Side-chain substitutions in a minibinder against a bacterial RelE/StbE toxin

The target, a bacterial RelE/StbE replicon stabilization toxin: MNIEFRKSFETDLRNLKDRKIKRQIQAIIEEIESAKSLTELRNVKAIQGYRGFYRIRIGDYRLGLYLEQDTVALVRLLHRKEMYRYFP

The starting design, a helical minibinder of 92 residues: SEERERAVRDLANALARRGRRRAAWSLVVLHDELVGSLEGDNRRARELLDELADLARRMPTADEREARRLTRRAERLIRELAEVAERYRVNQ

Predicted complex (target, then binder):
Amino acid sequence: MNIEFRKSFETDLRNLKDRKIKRQIQAIIEEIESAKSLTELRNVKAIQGYRGFYRIRIGDYRLGLYLEQDTVALVRLLHRKEMYRYFP
Amino acid sequence: SEERERAVRDLANALARRGRRRAAWSLVVLHDELVGSLEGDNRRARELLDELADLARRMPTADEREARRLTRRAERLIRELAEVAERYRVNQ
Repeated sequence: MNIEFRKSFETDLRNLKDRKIKRQIQAIIEEIESAKSLTELRNVKAIQGYRGFYRIRIGDYRLGLYLEQDTVALVRLLHRKEMYRYFP
Repeated sequence: SEERERAVRDLANALARRGRRRAAWSLVVLHDELVGSLEGDNRRARELLDELADLARRMPTADEREARRLTRRAERLIRELAEVAERYRVNQ
């Protein structure tokens, strides 16, 4: 599947200081690249009530995704306590 | 600048659509690391980001042959930007 970076994701990335998360996101991007569907990835869940929206668990953080056709947009990167408040 | 930030994001997404996802991610990370801290003190980083922004503006109207050339050039510039960033980190 293809990927896309949203401005909101880049803003969230800039606000995080954890360098380790960037390597974990790189690994997730590689998994998305080779996957036929998001349900093949570990730690992925669909966001209930919002078609096409998913999140991936990364420690205490969540990577918010939007799937349209064969493109996965990286939309948000938030602490788990904030994710359902601000995503989608 | 906000216009440069948008152009760099557009290039990263264009690279990703062409299957160059590792390069696209590298550009996102390097832009995040360099713009706020290095851009003011490093002329070469600024020049490289300006060149990458120019490629972003040319990519939407490029035919396949030109798009391949622009993609190869972007990857070379991203590698050079990574070297600039590494030297900056070592000298901190």

The site spans strand and helix surfaces of the target. Its hydrophobic residues are Ile3, Phe5, Phe9, Leu13, Ile25 and Ile29, and its charged residues include Lys7, Glu10, Arg14, Lys22, Glu30 and Glu33. The binder faces this surface with its first two helices. All structures and binding effects described here are computed, not measured in a laboratory. Each candidate is made from, and compared with, the best design so far, called the reference.

1. Will His31Leu let the binder engage the target more strongly? No, far less strongly, according to the prediction. In the binder's second helix, His31 only grazes target Arg14, and the leucine only grazes target Glu10. A polar side chain may suit these charged surroundings better than a hydrocarbon, but such light contacts do not explain so large a loss. The starting design remains the reference.

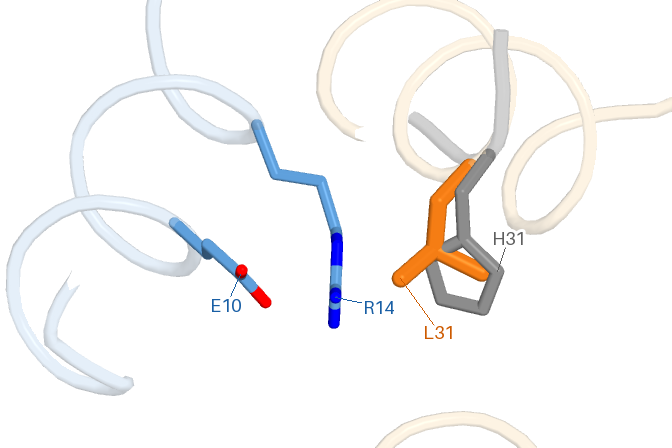
His31Leu, with the old side chain in gray, the new one in orange, and target Glu10 and Arg14 in blue. These views use one predicted model apiece and draw its polar contacts as dashes; the text goes by what most predictions agree on, which may be fewer bonds.

2. Say whether Trp25Val raises binding. It doesn't; it lowers predicted binding sharply. From the binder's second helix, Trp25 lies against target Phe5, Phe9, Leu13, Lys22, Ile25, Gln26 and Ile29, and hydrogen-bonds to the backbone of Lys22. Of these, valine reaches only Ile29, and binder Val29 also loses touch with target Lys22. Valine is hydrophobic but appears much too small to cover the surface that the indole ring covers.

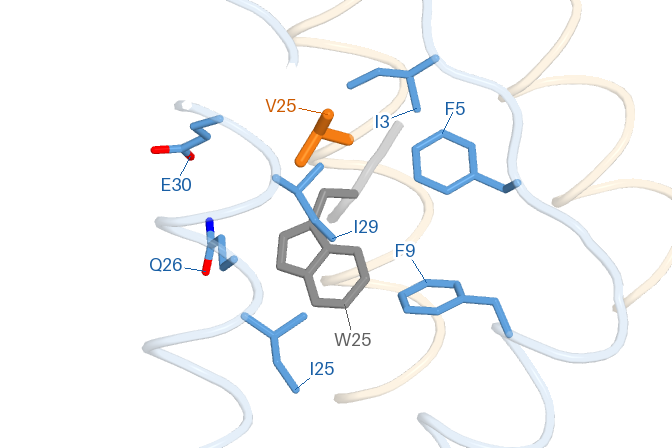
Trp25Val, with target residues including Phe5, Phe9, Ile25 and Ile29.

3. Is the Val28Arg variant a stronger binder? No, it is modelled as a much weaker one. Val28, a turn further along the binder's second helix, rests on target Phe5. Arginine keeps that contact and forms a salt bridge with target Glu10, while binder Arg9 stops packing against that glutamate. A long, charged chain probably fits poorly beside the aromatic ring, and it may compete with Arg9 for the same partner.

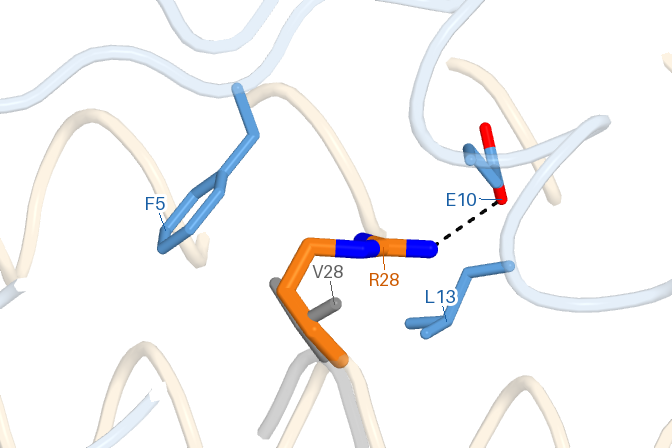
Val28Arg, with target Phe5, Glu10 and Leu13.

4. Would Arg89Lys make this binder worse at binding the target or better? Neither, in the prediction, so the arginine stays. Arg89, in the binder's fourth helix, just brushes target Arg19, and lysine leaves a positive charge near that same positive residue. Keeping the charge at the fringe of the interface plausibly changes little.

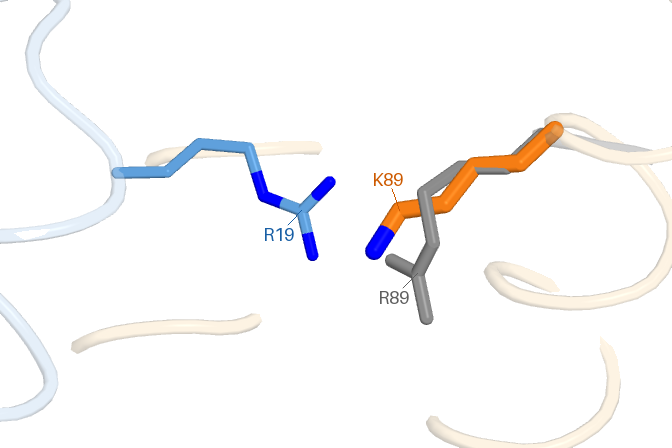
Arg89Lys, with target Arg19.

5. Evaluate how Trp25Tyr affects this binder compared with the reference. The candidate is predicted to underperform it. Tyrosine retains much of what the tryptophan does, contacting target Phe5, Phe9, Ile25, Gln26 and Ile29 and hydrogen-bonding to the backbone of Lys22, but it no longer packs against Leu13 or Lys22. Binder Ala24 gains contact with target Phe5. However, binder Val29 parts from target Lys22, and binder Asp32 loses both its contact with target Leu13 and its hydrogen bond to the backbone of target Arg14. The penalty is milder than with valine, which suggests that a smaller aromatic ring does part of the job.

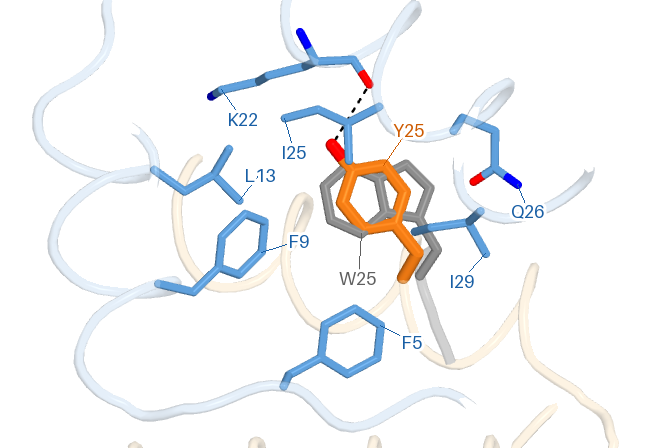
Trp25Tyr, with target residues including Phe5, Phe9, Leu13 and Lys22.

6. Explain whether the Val28Ala variant gains or loses affinity compared with the reference. It loses a great deal of predicted affinity. Binder Val28 touches target Phe5, but the alanine candidate cannot be placed reliably on the target, so its contacts are unknown. A reasonable inference is that removing valine's two methyl groups takes away needed packing against the ring.

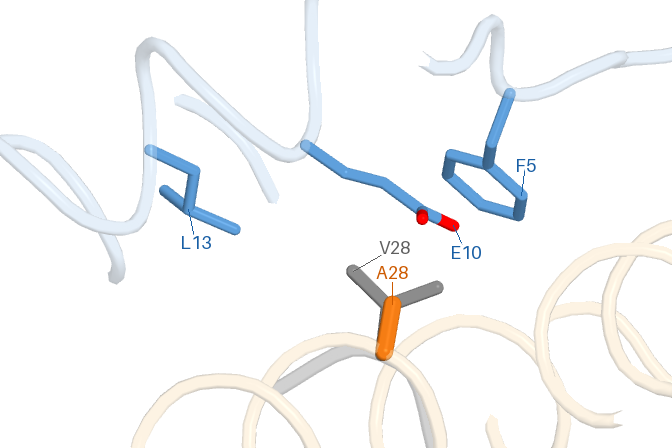
Val28Ala, with target Phe5, Glu10 and Leu13.

7. Will Val90Arg let the binder engage the target more strongly? Yes, it is predicted to bind more strongly, and this candidate becomes the reference. Position 90 lies in the binder's fourth helix, near the end of the chain, where neither valine nor arginine makes lasting contact with the target. Arginine generally suits a helix better than valine does, so the benefit may lie within the binder; the contacts do not account for it.

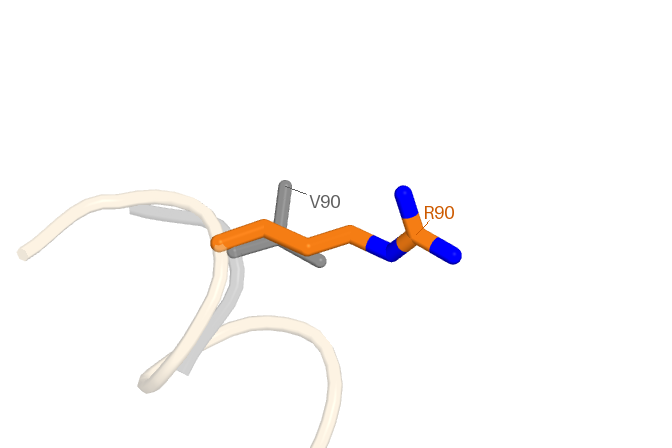
Val90Arg, with no target residue close enough to be drawn.

8. Say whether Arg9Tyr raises binding. It doesn't; computed binding falls steeply. Arg9, in the binder's first helix, lies along target Arg6, Lys7 and Glu10 and forms a salt bridge with the glutamate. Tyrosine touches only Glu10 and has no charge to pair with it. Binder Glu5 now sits close to that like charge, binder Asn13 loses contact with target Glu4, and the salt bridge from binder Asp32 to target Arg14 breaks. Removing the positive charge seems to unsettle a wider polar network.

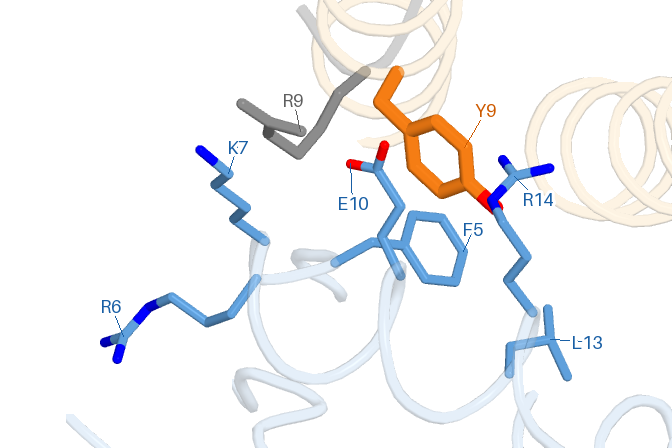
Arg9Tyr, with target residues including Arg6, Lys7, Glu10 and Arg14.

9. Is the Trp25Asp variant a stronger binder? No, it is expected to be far weaker. Of the tryptophan's broad set of contacts, aspartate keeps only target Ile29, and it brings a negative charge near target Glu33. Binder Arg21 trades its salt bridge with Glu33 for a hydrogen bond to that residue's backbone, and binder Val29 leaves target Lys22. As with valine, lost hydrophobic coverage is the likely cause, here perhaps compounded by repulsion.

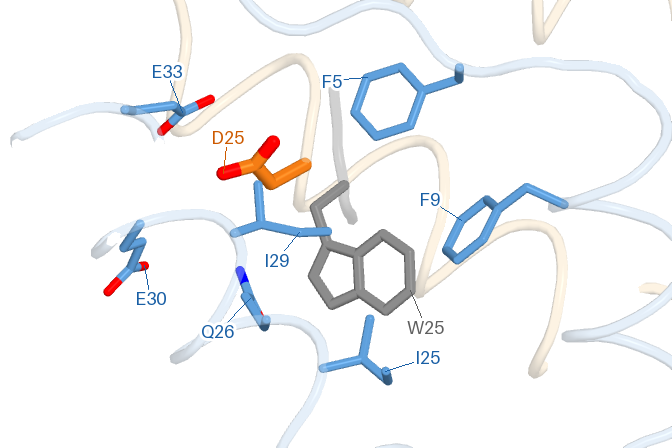
Trp25Asp, with target residues including Phe5, Phe9, Ile29 and Glu33.

10. Would Asp32Glu make this binder worse at binding the target or better? Neither better nor worse, as modelled, and the reference keeps its aspartate. Asp32, in the binder's second helix, touches target Leu13 and forms salt bridges with target Arg14 and Lys22. The longer glutamate keeps the Leu13 contact and the Arg14 bridge, and adds packing against Arg14 and target Glu10. It also gives up the Lys22 bridge and approaches the negative charge of Glu10, so gains and losses may cancel.

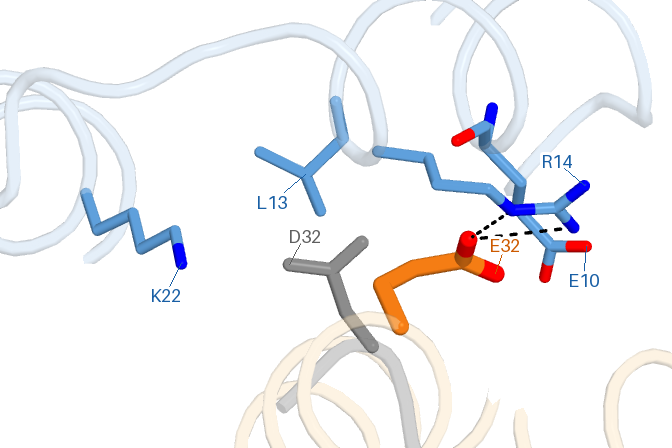
Asp32Glu, with target Glu10, Leu13, Arg14 and Lys22.

11. Evaluate how Val28Phe affects this binder compared with the reference. It underperforms by a wide predicted margin. Phenylalanine keeps valine's contact with target Phe5 and extends to target Glu10. Meanwhile, binder Arg9 stops packing against target Arg6 and Glu10, and binder Asp32 loses its salt bridge with target Arg14. With arginine and alanine also faring badly, this position appears to have a narrow size window: large side chains disturb their neighbours, and a small one may not fill the space.

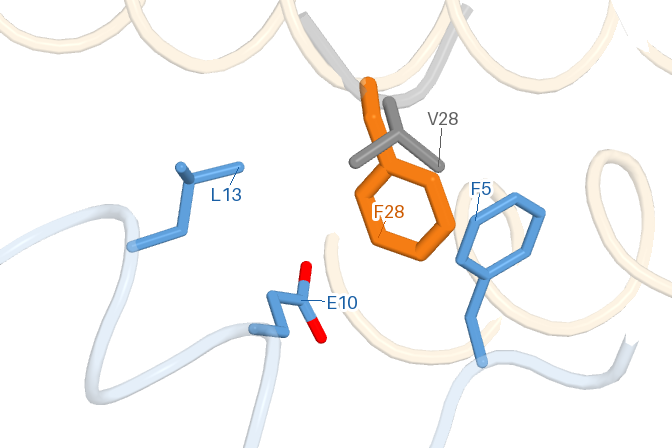
Val28Phe, with target Phe5, Glu10 and Leu13.

12. Explain whether the Ala16Ile variant gains or loses affinity compared with the reference. It loses heavily in computed affinity. Ala16, in the binder's first helix, makes only glancing contact with target Ile3. With isoleucine, no dependable bound arrangement emerges. The alanine may sit where the two proteins come too close to admit a bulky, branched side chain.

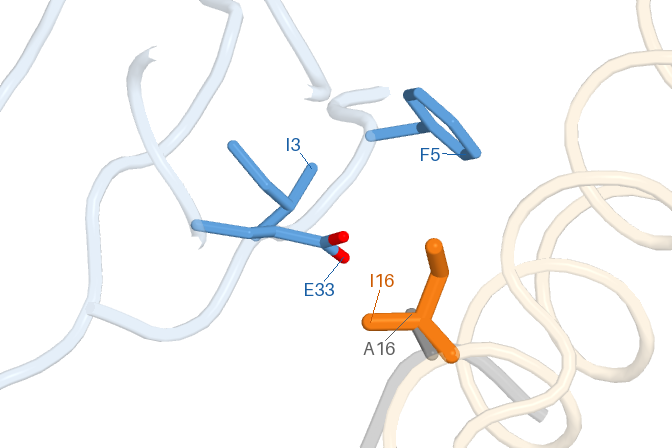
Ala16Ile, with target Ile3, Phe5 and Glu33.

13. Will Arg9Gln let the binder engage the target more strongly? No, the predicted engagement is much weaker. Glutamine still touches target Glu10, but a hydrogen bond replaces the salt bridge, and the contacts with target Arg6 and Lys7 disappear. Binder Ala12 and Asn13 lose their packing against target Phe5 and Glu4, respectively, and binder Asp32 no longer pairs with target Arg14. Together with the tyrosine result, this suggests that the position needs arginine's charge, its reach, or both.

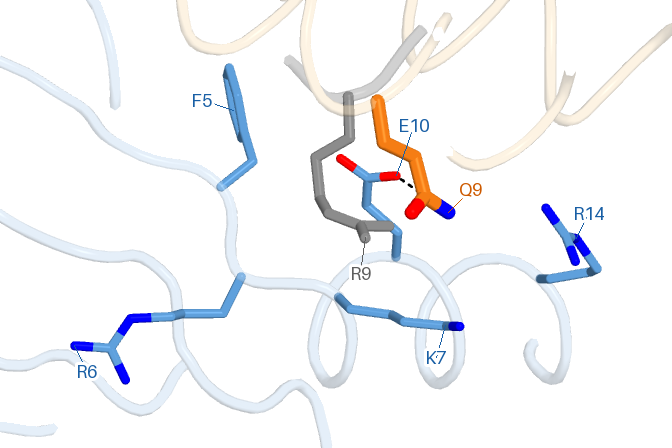
Arg9Gln, with target residues including Arg6, Lys7 and Glu10.

14. Say whether Ala16Lys raises binding. It doesn't; it greatly lowers modelled binding. Binder Ala16 sits just within reach of target Ile3, whereas the lysine complex is too uncertain for its contacts to be read. A flexible, charged side chain and a branched, hydrophobic one both do poorly here, which points to size as the probable shared problem.

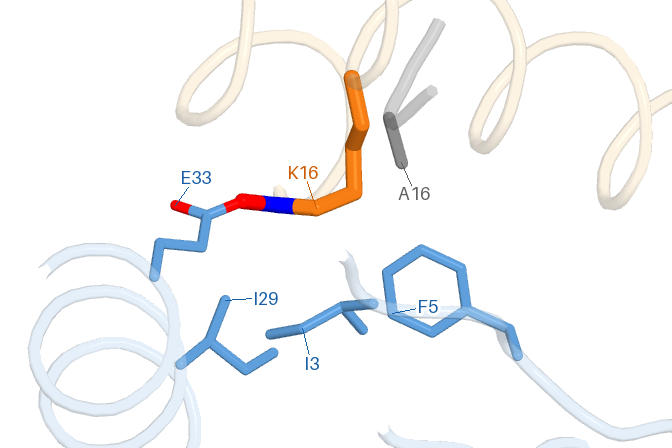
Ala16Lys, with target Ile3, Phe5, Ile29 and Glu33.

15. Is the Arg21Ile variant a stronger binder? Yes, it is predicted to be stronger, and the substitution joins Val90Arg in the reference. Arg21, early in the binder's second helix, hydrogen-bonds to target Asn2, touches target Ile3 and Glu33, and forms a salt bridge with Glu33. Isoleucine gives up the polar bonds, stays against Ile3 and Glu33, and adds target Ile29. Binder Arg22 also comes to rest against target Glu30. Hydrophobic packing with the target's isoleucines is plausibly worth more here than polar bonds that must compete with water.

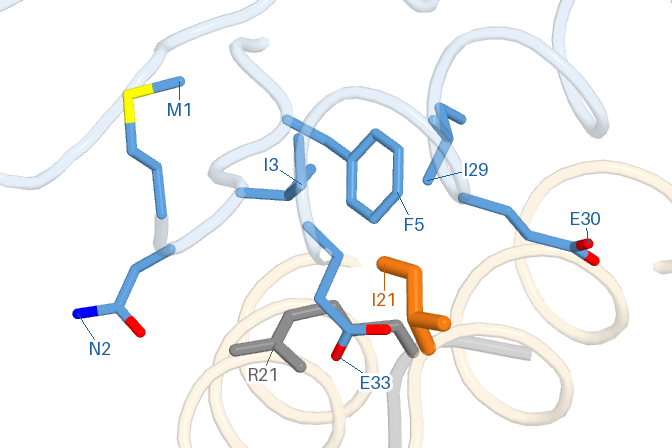
Arg21Ile, with target residues including Asn2, Ile3, Ile29 and Glu33.

16. Would Asn13Leu make this binder worse at binding the target or better? Much worse, by the prediction. Asn13, in the binder's first helix, lies against target Glu4 and Phe5 and hydrogen-bonds to the backbone of Phe5. Leucine is similar in size but cannot form that bond; the binder shifts, and the leucine meets target Glu10 instead. Binder Ala16 and Ile21 now touch target Phe5, and binder Arg22 touches target Glu33. In exchange, binder Glu5 loses its salt bridge with target Arg14, and binder Arg9 leaves target Arg6 and Lys7. The asparagine's bond to the strand probably helps hold the interface in register.

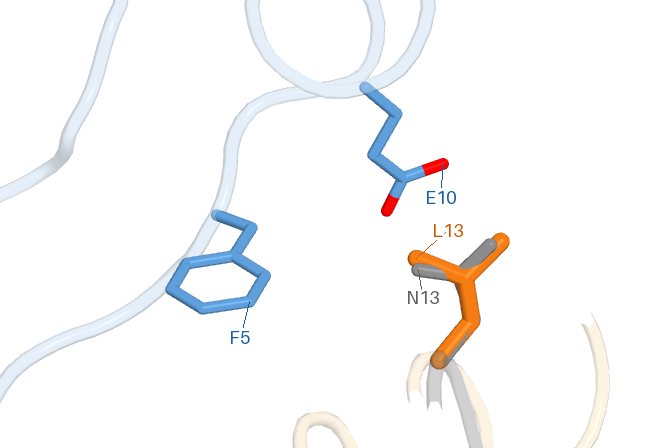
Asn13Leu, with the old binder laid onto the new pose and target Phe5 and Glu10 drawn.

17. Evaluate how Arg22Lys affects this binder compared with the reference. It is expected to roughly match the reference, and is not carried forward. Arg22, in the binder's second helix, leans on target Glu30 and forms a salt bridge with it, while lysine scarcely reaches that residue. This particular bridge seems to add little, at least while a positive charge remains nearby.

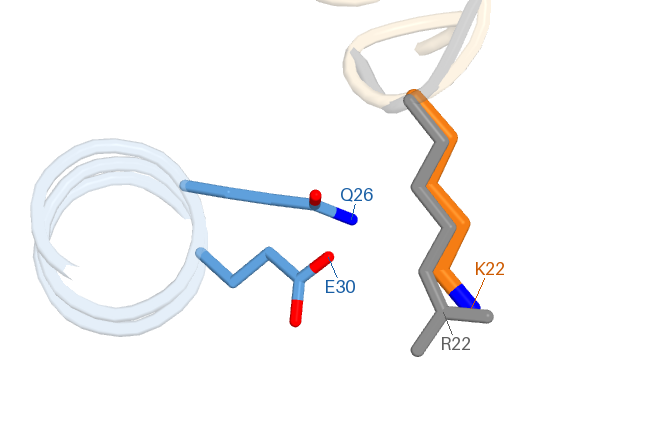
Arg22Lys, with target Gln26 and Glu30.

18. Explain whether the Ala56Gly variant gains or loses affinity compared with the reference. It gains predicted affinity and becomes the reference. Position 56 is in the binder's third helix, and neither residue has a consistent contact with the target. Glycine usually makes a helix less stable, so neither the contacts nor that general rule explains the gain.

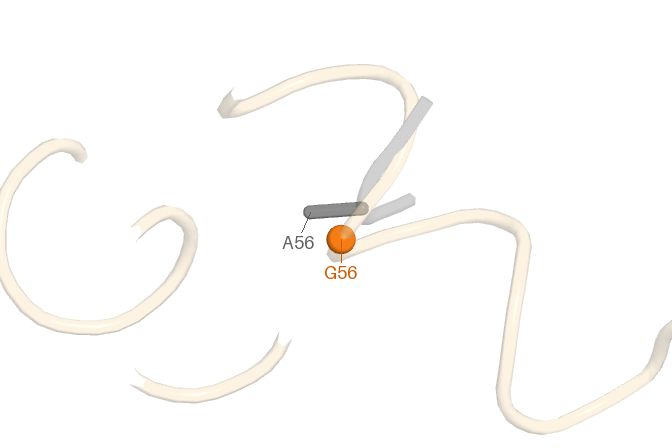
Ala56Gly, with no target residue close enough to be drawn.

The best design overall carries Arg21Ile, Ala56Gly and Val90Arg, and is predicted to bind far better than the starting design.

Its sequence is: SEERERAVRDLANALARRGRIRAAWSLVVLHDELVGSLEGDNRRARELLDELADLGRRMPTADEREARRLTRRAERLIRELAEVAERYRRNQ

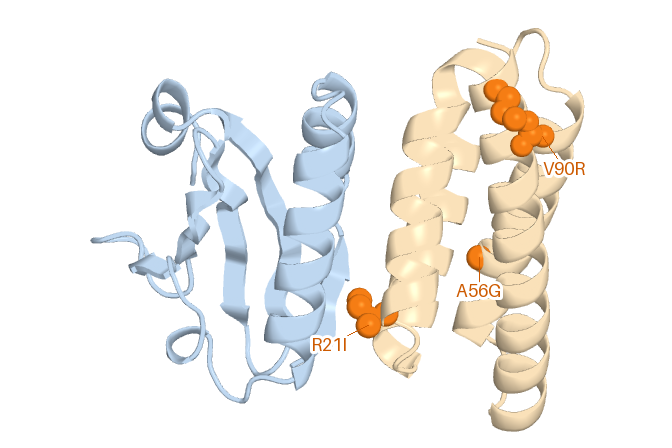
The whole final complex, with the target in pale blue, the binder in pale orange, and the side chains that differ from the start as orange spheres.

Against this target, the predictions favor a closely fitted hydrophobic face on the binder's second helix. Position 25 does best with tryptophan, which spans the surface around target Phe5, Phe9, Ile25 and Ile29; tyrosine falls short, and valine and aspartate fall far short. Position 28 favors valine against target Phe5 over the smaller and larger residues tried. At position 21, isoleucine beside target Ile3 and Ile29 is preferred to a salt-bridging arginine.

On the binder's first helix, the predictions favor Arg9 to pair with target Glu10, Asn13 to hydrogen-bond to the backbone of target Phe5, and a small alanine at position 16. There is more freedom among the binder's outer charges: either acidic residue serves at position 32, facing target Arg14, and arginine or lysine serves at 22 and 89. Binder Gly56 and Arg90 are favored too, although no interface contact shows why.

The changes to avoid in the binder, on these predictions, are shrinking Trp25, resizing Val28, enlarging Ala16, removing the charge of Arg9, and replacing Asn13 or His31 with leucine.